Our target is the small subunit of molybdopterin converting factor from Bacillota, a sulfur carrier in molybdenum cofactor synthesis.

Here is its sequence: MQVEVRVYCGLESFIPGTKFGQAIPVEITENFTGRMLLEKLNIPEKMAFSFMVNGVHKGFDVVLADGDRVSIFPPVGGG

And here is our starting minibinder, 86 residues long: SLERASEPYYQALVRSLWSYEESEVDEFVQDIVGYFLEAAGGDRALTRRILSRFMEVLKEHRDDPENAGKVAAALRSAQRHYDALQ

Predicted complex (target, then binder):
Amino acid sequence: MQVEVRVYCGLESFIPGTKFGQAIPVEITENFTGRMLLEKLNIPEKMAFSFMVNGVHKGFDVVLADGDRVSIFPPVGGG
Amino acid sequence: SLERASEPYYQALVRSLWSYEESEVDEFVQDIVGYFLEAAGGDRALTRRILSRFMEVLKEHRDDPENAGKVAAALRSAQRHYDALQ
């Protein structure tokens, strides 16, 4: 099973070999949560300000399914 | 706040579009709007202002030879979301 992950605005620095804006295929297993995804990608939970699955904001306890599209945005740094 | 974020921040968000296929532009904009809504704490009027700022930056790329089609599609999608937030 796989999900497609895109990270934004500097979060790619946590993921070796990732190009800016690249869709990243990530292998998952049954009962695989958003929290487990962040751990696998080495993204601290505090850096996942917006976590969306198929365009819908989800908490980190969401169970991911094969073919899910995940988007992760960081906290806004300029303000 | 995202409303006060610098121009380079919005430019970085817009440049993320370059990695999408044209058929994926609606998904890109949906994710961006969701992000803006969460950053605005659910405030629809604030979300519209942030989205308007993003659309202004998108328009700067309207005539980009490599990306004009995606930019036009993104602007149409963003306008639909903007109108729905009223």

The site lies across the target's strands and neighbouring loops. The strands supply the largely nonpolar Y8, F49, M52 and F73, along with two arginines, R6 and R69, while the loops add C9, F20, P74 and V76. The binder meets this surface with its first two helices and the loop between them.

Every structure and every change in binding here is computed from a model of the interface, not measured. In each round we make substitutions in the best design so far, the incumbent, and compare the result against it.

## Round 1: I32W

We begin on the binder's second helix, where I32 rests against the target's F73. I32W ranks far worse, and no reliable binding pose emerges. The likely problem is size, with too little room for tryptophan's double ring.

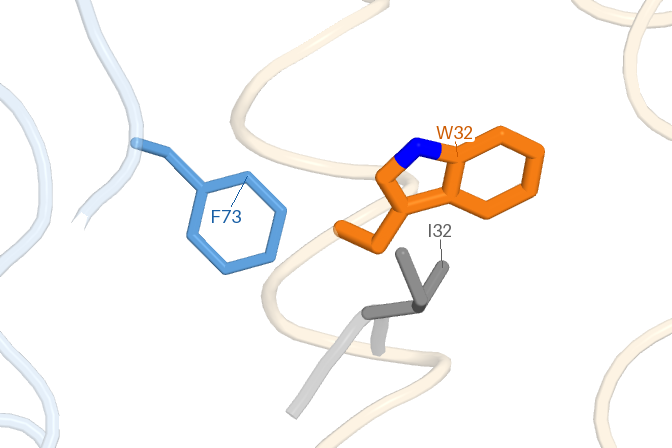
I32W beside target F73, with the old side chain gray, the new one orange and the target residue blue. Throughout, dashed lines are the polar contacts of just the one model drawn; the text goes by what most predictions agree on, which may be fewer bonds.

## Round 2: Y35F

One turn along, Y35 lies against the target's F49, F73 and V76, and Y35F removes its hydroxyl. The ranking hardly moves, so we keep tyrosine. Phenylalanine touches the same three residues, suggesting that the ring does the work.

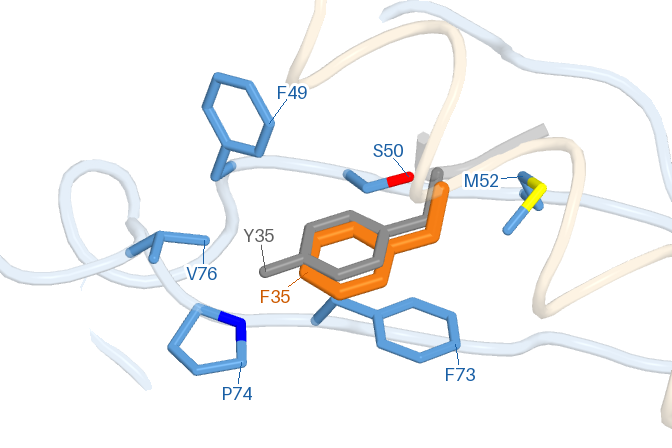
Y35F among target F49, F73, V76 and their neighbours.

## Round 3: Y20R

Next is Y20R, in the binder's loop, where tyrosine touches target R6 and hydrogen-bonds to target Y8. It comes out about level, and the incumbent stays. Arginine preserves both contacts, which may offset placing its positive charge near R6.

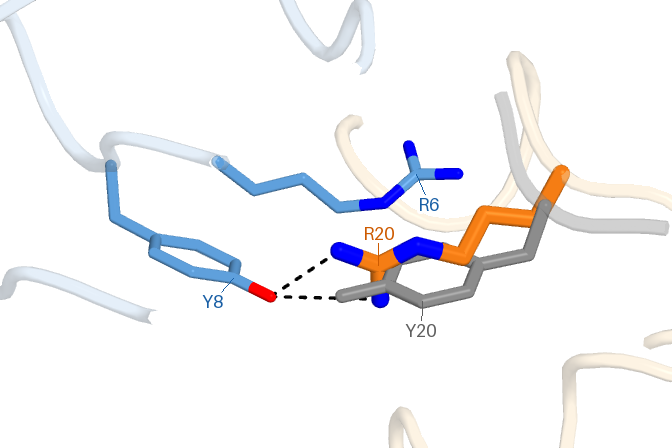
Y20R with target R6 and Y8.

## Round 4: D31Y

The binder's D31, on helix 2, forms a salt bridge with target R69, hydrogen-bonds to S71 and touches F73. D31Y brings a large predicted loss. The variant cannot be placed with confidence, probably because a bulky neutral ring cannot reproduce a short carboxylate's polar contacts.

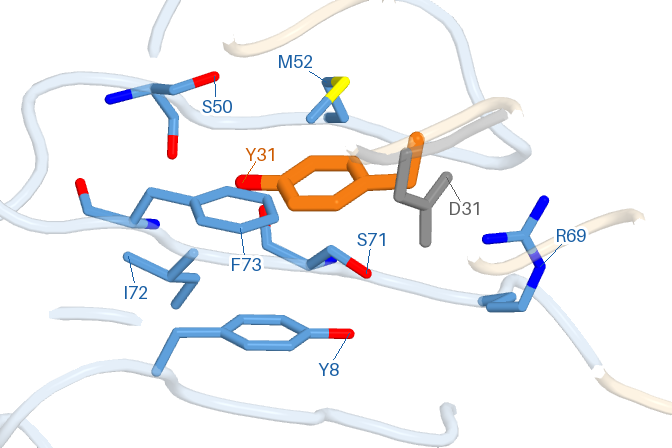
D31Y laid onto the earlier design's pose, near target residues including R69, S71 and F73.

## Round 5: A12S

Over on helix 1, A12 only grazes the target's F20. A12S ranks better and becomes the incumbent. The serine merely brushes target C9, which explains little. Elsewhere, binder Y9 gains contact with target V76 and binder Y35 hydrogen-bonds to the backbone of target P74, so the benefit may be indirect.

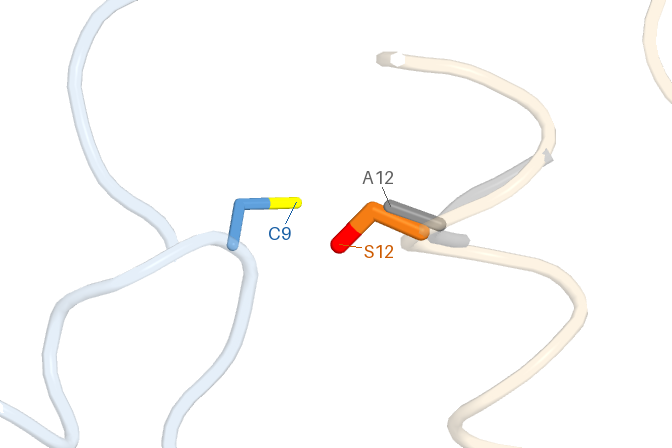
A12S beside target C9.

## Round 6: Y9H

On the same helix, Y9 now touches the target's C9 and V76. With Y9H we get a predicted gain, and we carry it forward. The smaller ring keeps only C9, so the contacts don't explain the improvement.

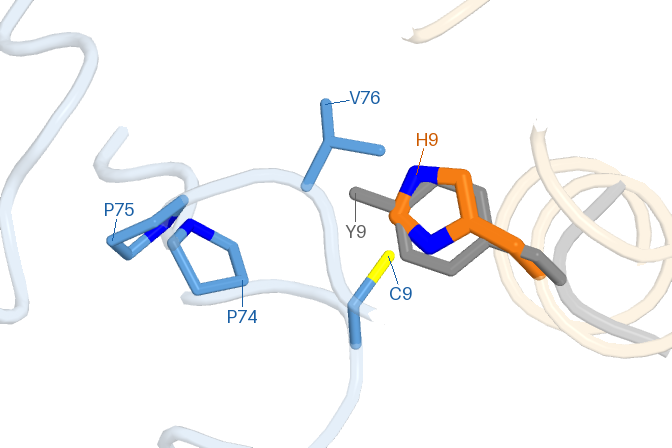
Y9H with target C9, P74, P75 and V76.

## Round 7: A39N

Back on helix 2, A39 sits against target F49. A39N makes no real difference, and alanine stays. Asparagine still meets F49, and the backbone of binder S19 gains a hydrogen bond to target R6. There seems to be room here for a modest polar group.

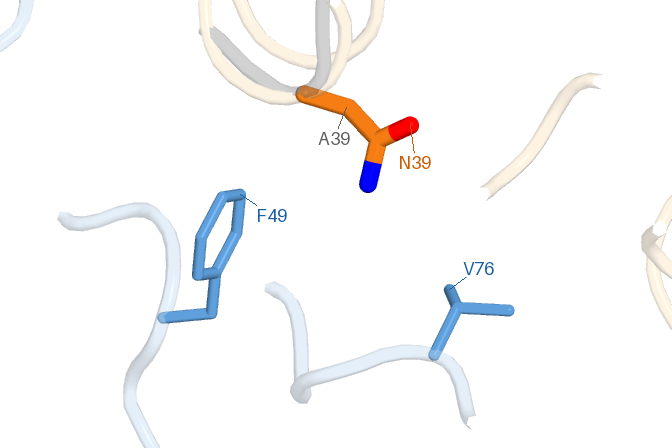
A39N near target F49 and V76.

## Round 8: I32F

What about I32F, another replacement for the isoleucine against target F73? It ranks worse. Phenylalanine scarcely reaches F73, and although binder Y35 picks up target S50, the binder's L13, S19 and E38 lose packing against F73, G21 and S50, respectively. As with tryptophan, the ring probably fits poorly, here unsettling both helices.

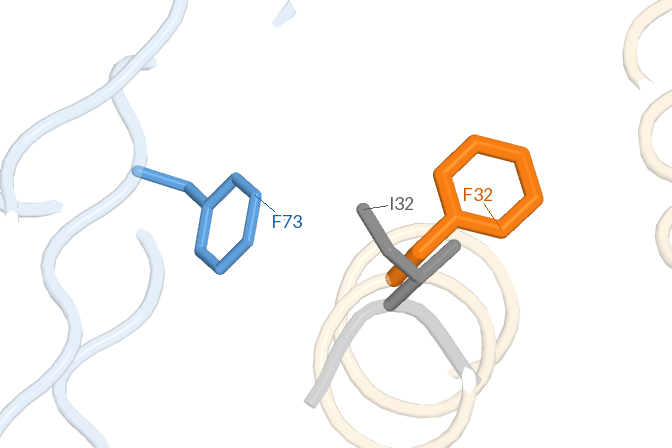
I32F beside target F73.

## Round 9: Y35W

At this point the binder's Y35 touches target F49 and F73. Y35W ranks better, giving us a new incumbent. Tryptophan spreads across the target's C9, F49, S50, F73, P74 and V76, and hydrogen-bonds to the P74 backbone. This broad, mostly nonpolar patch appears to suit a wide ring carrying a hydrogen-bond donor.

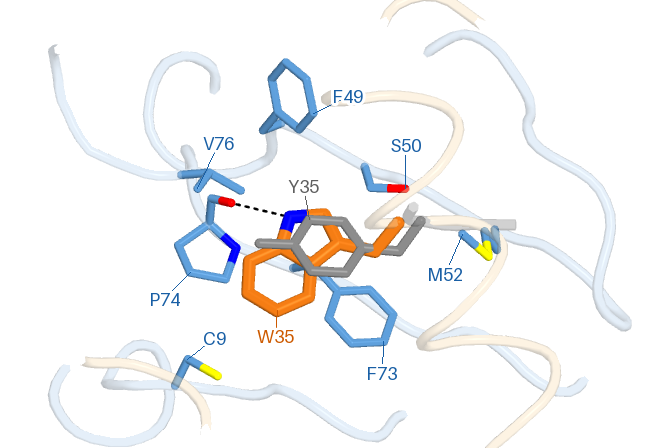
Y35W amid target C9, F49, S50, M52, F73, P74 and V76.

## Round 10: I32E + A39L

Now we take two together, I32E + A39L, replacing residues that touch target F73 and F49, respectively. The predicted loss is large, with no dependable pose. Burying a charge against F73 is a plausible cause, but we cannot separate it from the effect of leucine.

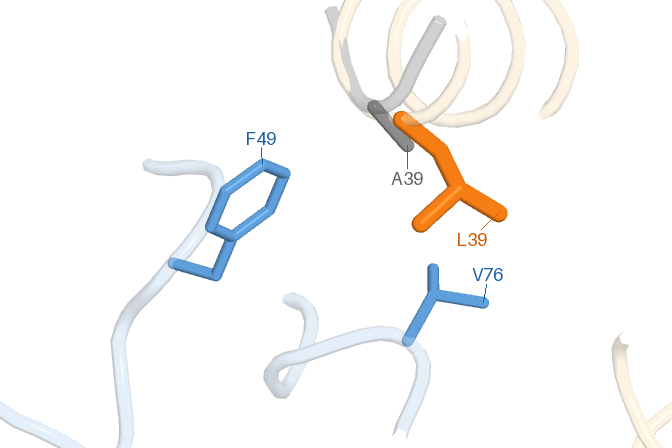
A39L laid onto the earlier design's pose, with target F49 and V76.

## Round 11: S6M + E27D + G34N

S6M + E27D + G34N involves both helices. On the first, S6 just skims target V76; on the second, E27 forms a salt bridge with target R69 and G34 hardly meets target M52.

The trio ranks better, and all three go forward. Methionine packs against V76, aspartate keeps the bridge, and asparagine lies on M52 while hydrogen-bonding to the backbone of target G55. Binder A5 and A39 lose contacts. Filling two sparse spots probably outweighs that, though this round isolates no single substitution.

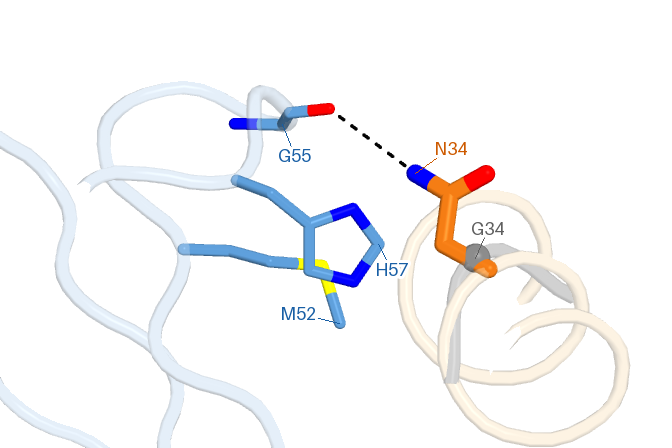
G34N with target M52, G55 and H57.

## Round 12: D27E

D27E reverses one of those changes, lengthening the acid paired with target R69. The result is roughly a tie, so aspartate remains. Glutamate makes the same salt bridge, which suggests that the previous gain comes from S6M, G34N or both.

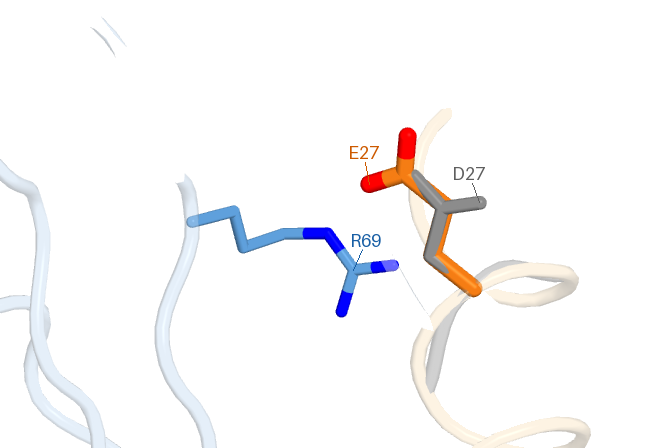
D27E beside target R69.

## Round 13: D31N + I32A

In the incumbent, D31 bonds with the target's R69 and S71 and touches M52 and F73, while I32 also leans on F73. D31N + I32A ranks far worse and yields no trustworthy pose. One substitution removes the charge and the other trims nonpolar bulk; either or both could be responsible.

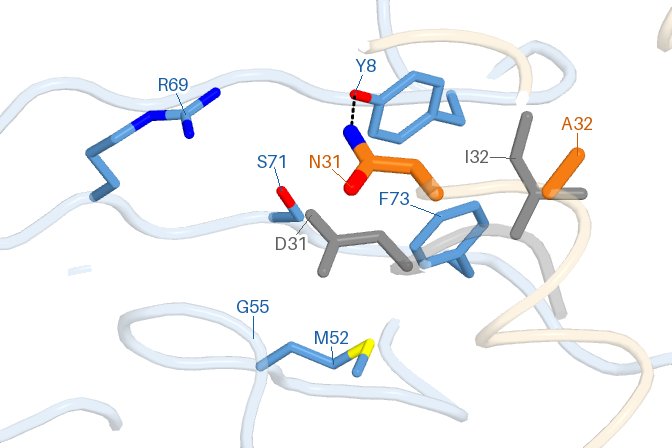
D31N + I32A with target Y8, M52, G55, R69, S71 and F73.

## Round 14: F28Y

F28Y adds a hydroxyl to the helix 2 ring that meets target Y8. Predicted binding is essentially unchanged, and we keep phenylalanine. Tyrosine still touches Y8. Binder D27 loses its salt bridge to target R69, hinting that this bridge is dispensable.

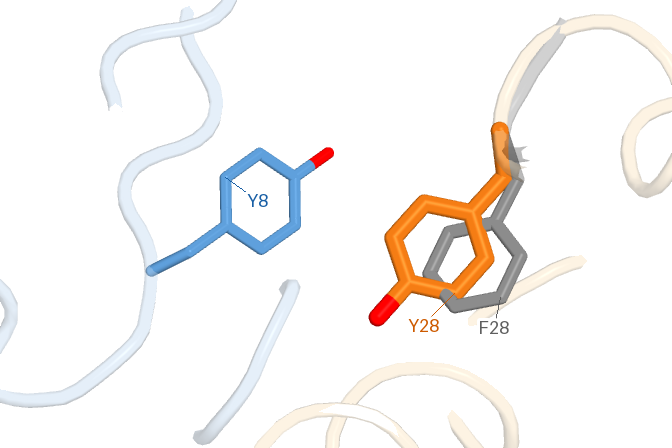
F28Y beside target Y8.

## Round 15: Y20M + E38L

Consider Y20M + E38L. The loop's Y20 touches target R6 and hydrogen-bonds to Y8. On helix 2, E38 lies against target F49, S50 and H57, hydrogen-bonding to the last two.

Together they give a predicted gain, and both join the incumbent. Methionine packs against Y8, and leucine keeps glutamate's neighbours without the hydrogen bonds. Binder S16 and A39 also pick up target F20 and F49, respectively. Nonpolar side chains may suit these aromatic surroundings because they shed water more easily, but we cannot credit either substitution alone.

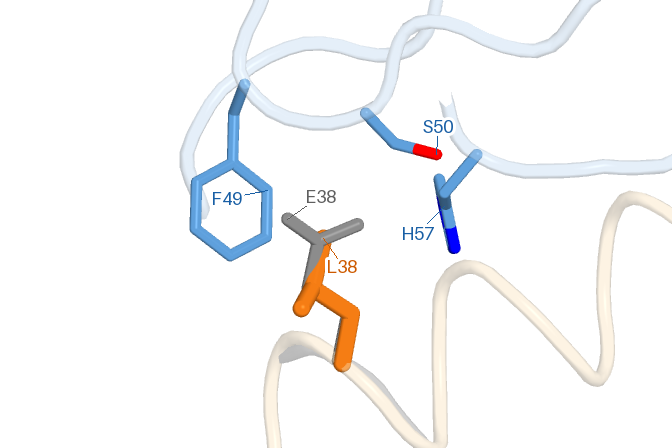
E38L with target F49, S50 and H57.

## Round 16: W35F

W35F shrinks the binder ring that spans the target from C9 to F49 and hydrogen-bonds to P74. It ranks about the same, so tryptophan stays. Phenylalanine retains target F49, F73 and V76, while helix 1 gains some contacts and loses others. That adjustment may compensate, and tryptophan's earlier advantage over tyrosine may depend on the surrounding sequence.

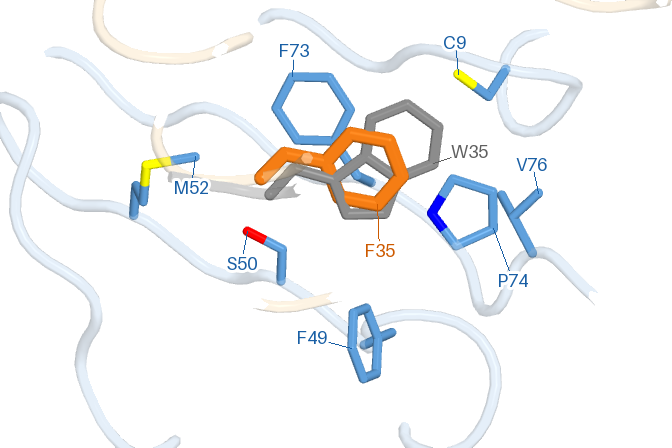
W35F amid target C9, F49, S50, M52, F73, P74 and V76.

## What this target wants

Our best design is the incumbent from round 15, which ranks far better than the start and has a confidently predicted interface. It carries S6M + Y9H + A12S + Y20M + E27D + G34N + Y35W + E38L.

Here is that sequence: SLERAMEPHYQSLVRSLWSMEESEVDDFVQDIVNWFLLAAGGDRALTRRILSRFMEVLKEHRDDPENAGKVAAALRSAQRHYDALQ

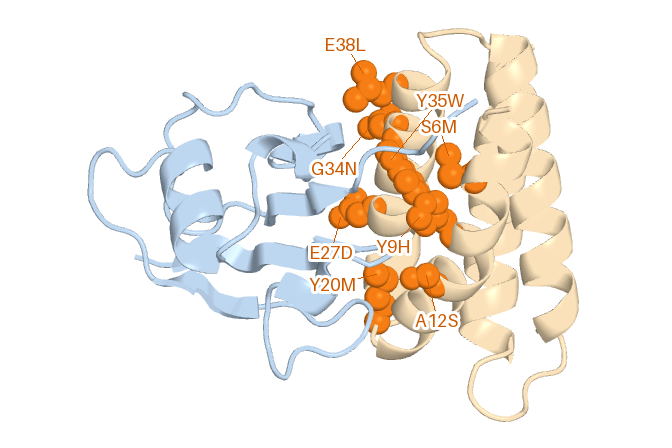
The final complex, with the target pale blue, the binder pale orange and side chains that differ from the start as orange spheres.

The predictions favor an interface built around helix 2. At its centre are an aspartate at binder position 31, facing target R69 and S71, and an isoleucine at 32, against target F73. Position 35 suits an aromatic ring over target F49, F73 and V76; tryptophan covers the most, though phenylalanine matches its ranking in the final design.

Around that core, they favor histidine at 9 and serine at 12, for reasons that remain unclear. Methionine at 6 with asparagine at 34, and methionine at 20 with leucine at 38, are supported only in combination. Either acid serves at 27, phenylalanine or tyrosine at 28, and alanine or asparagine at 39.

What should we avoid? The predictions go against aromatic rings at 31 or 32, and against the paired changes that put a charge at 32 or shrink it while neutralizing 31. Every predicted loss involves one of those two positions, so the favored course is to preserve them and refine the packing around them.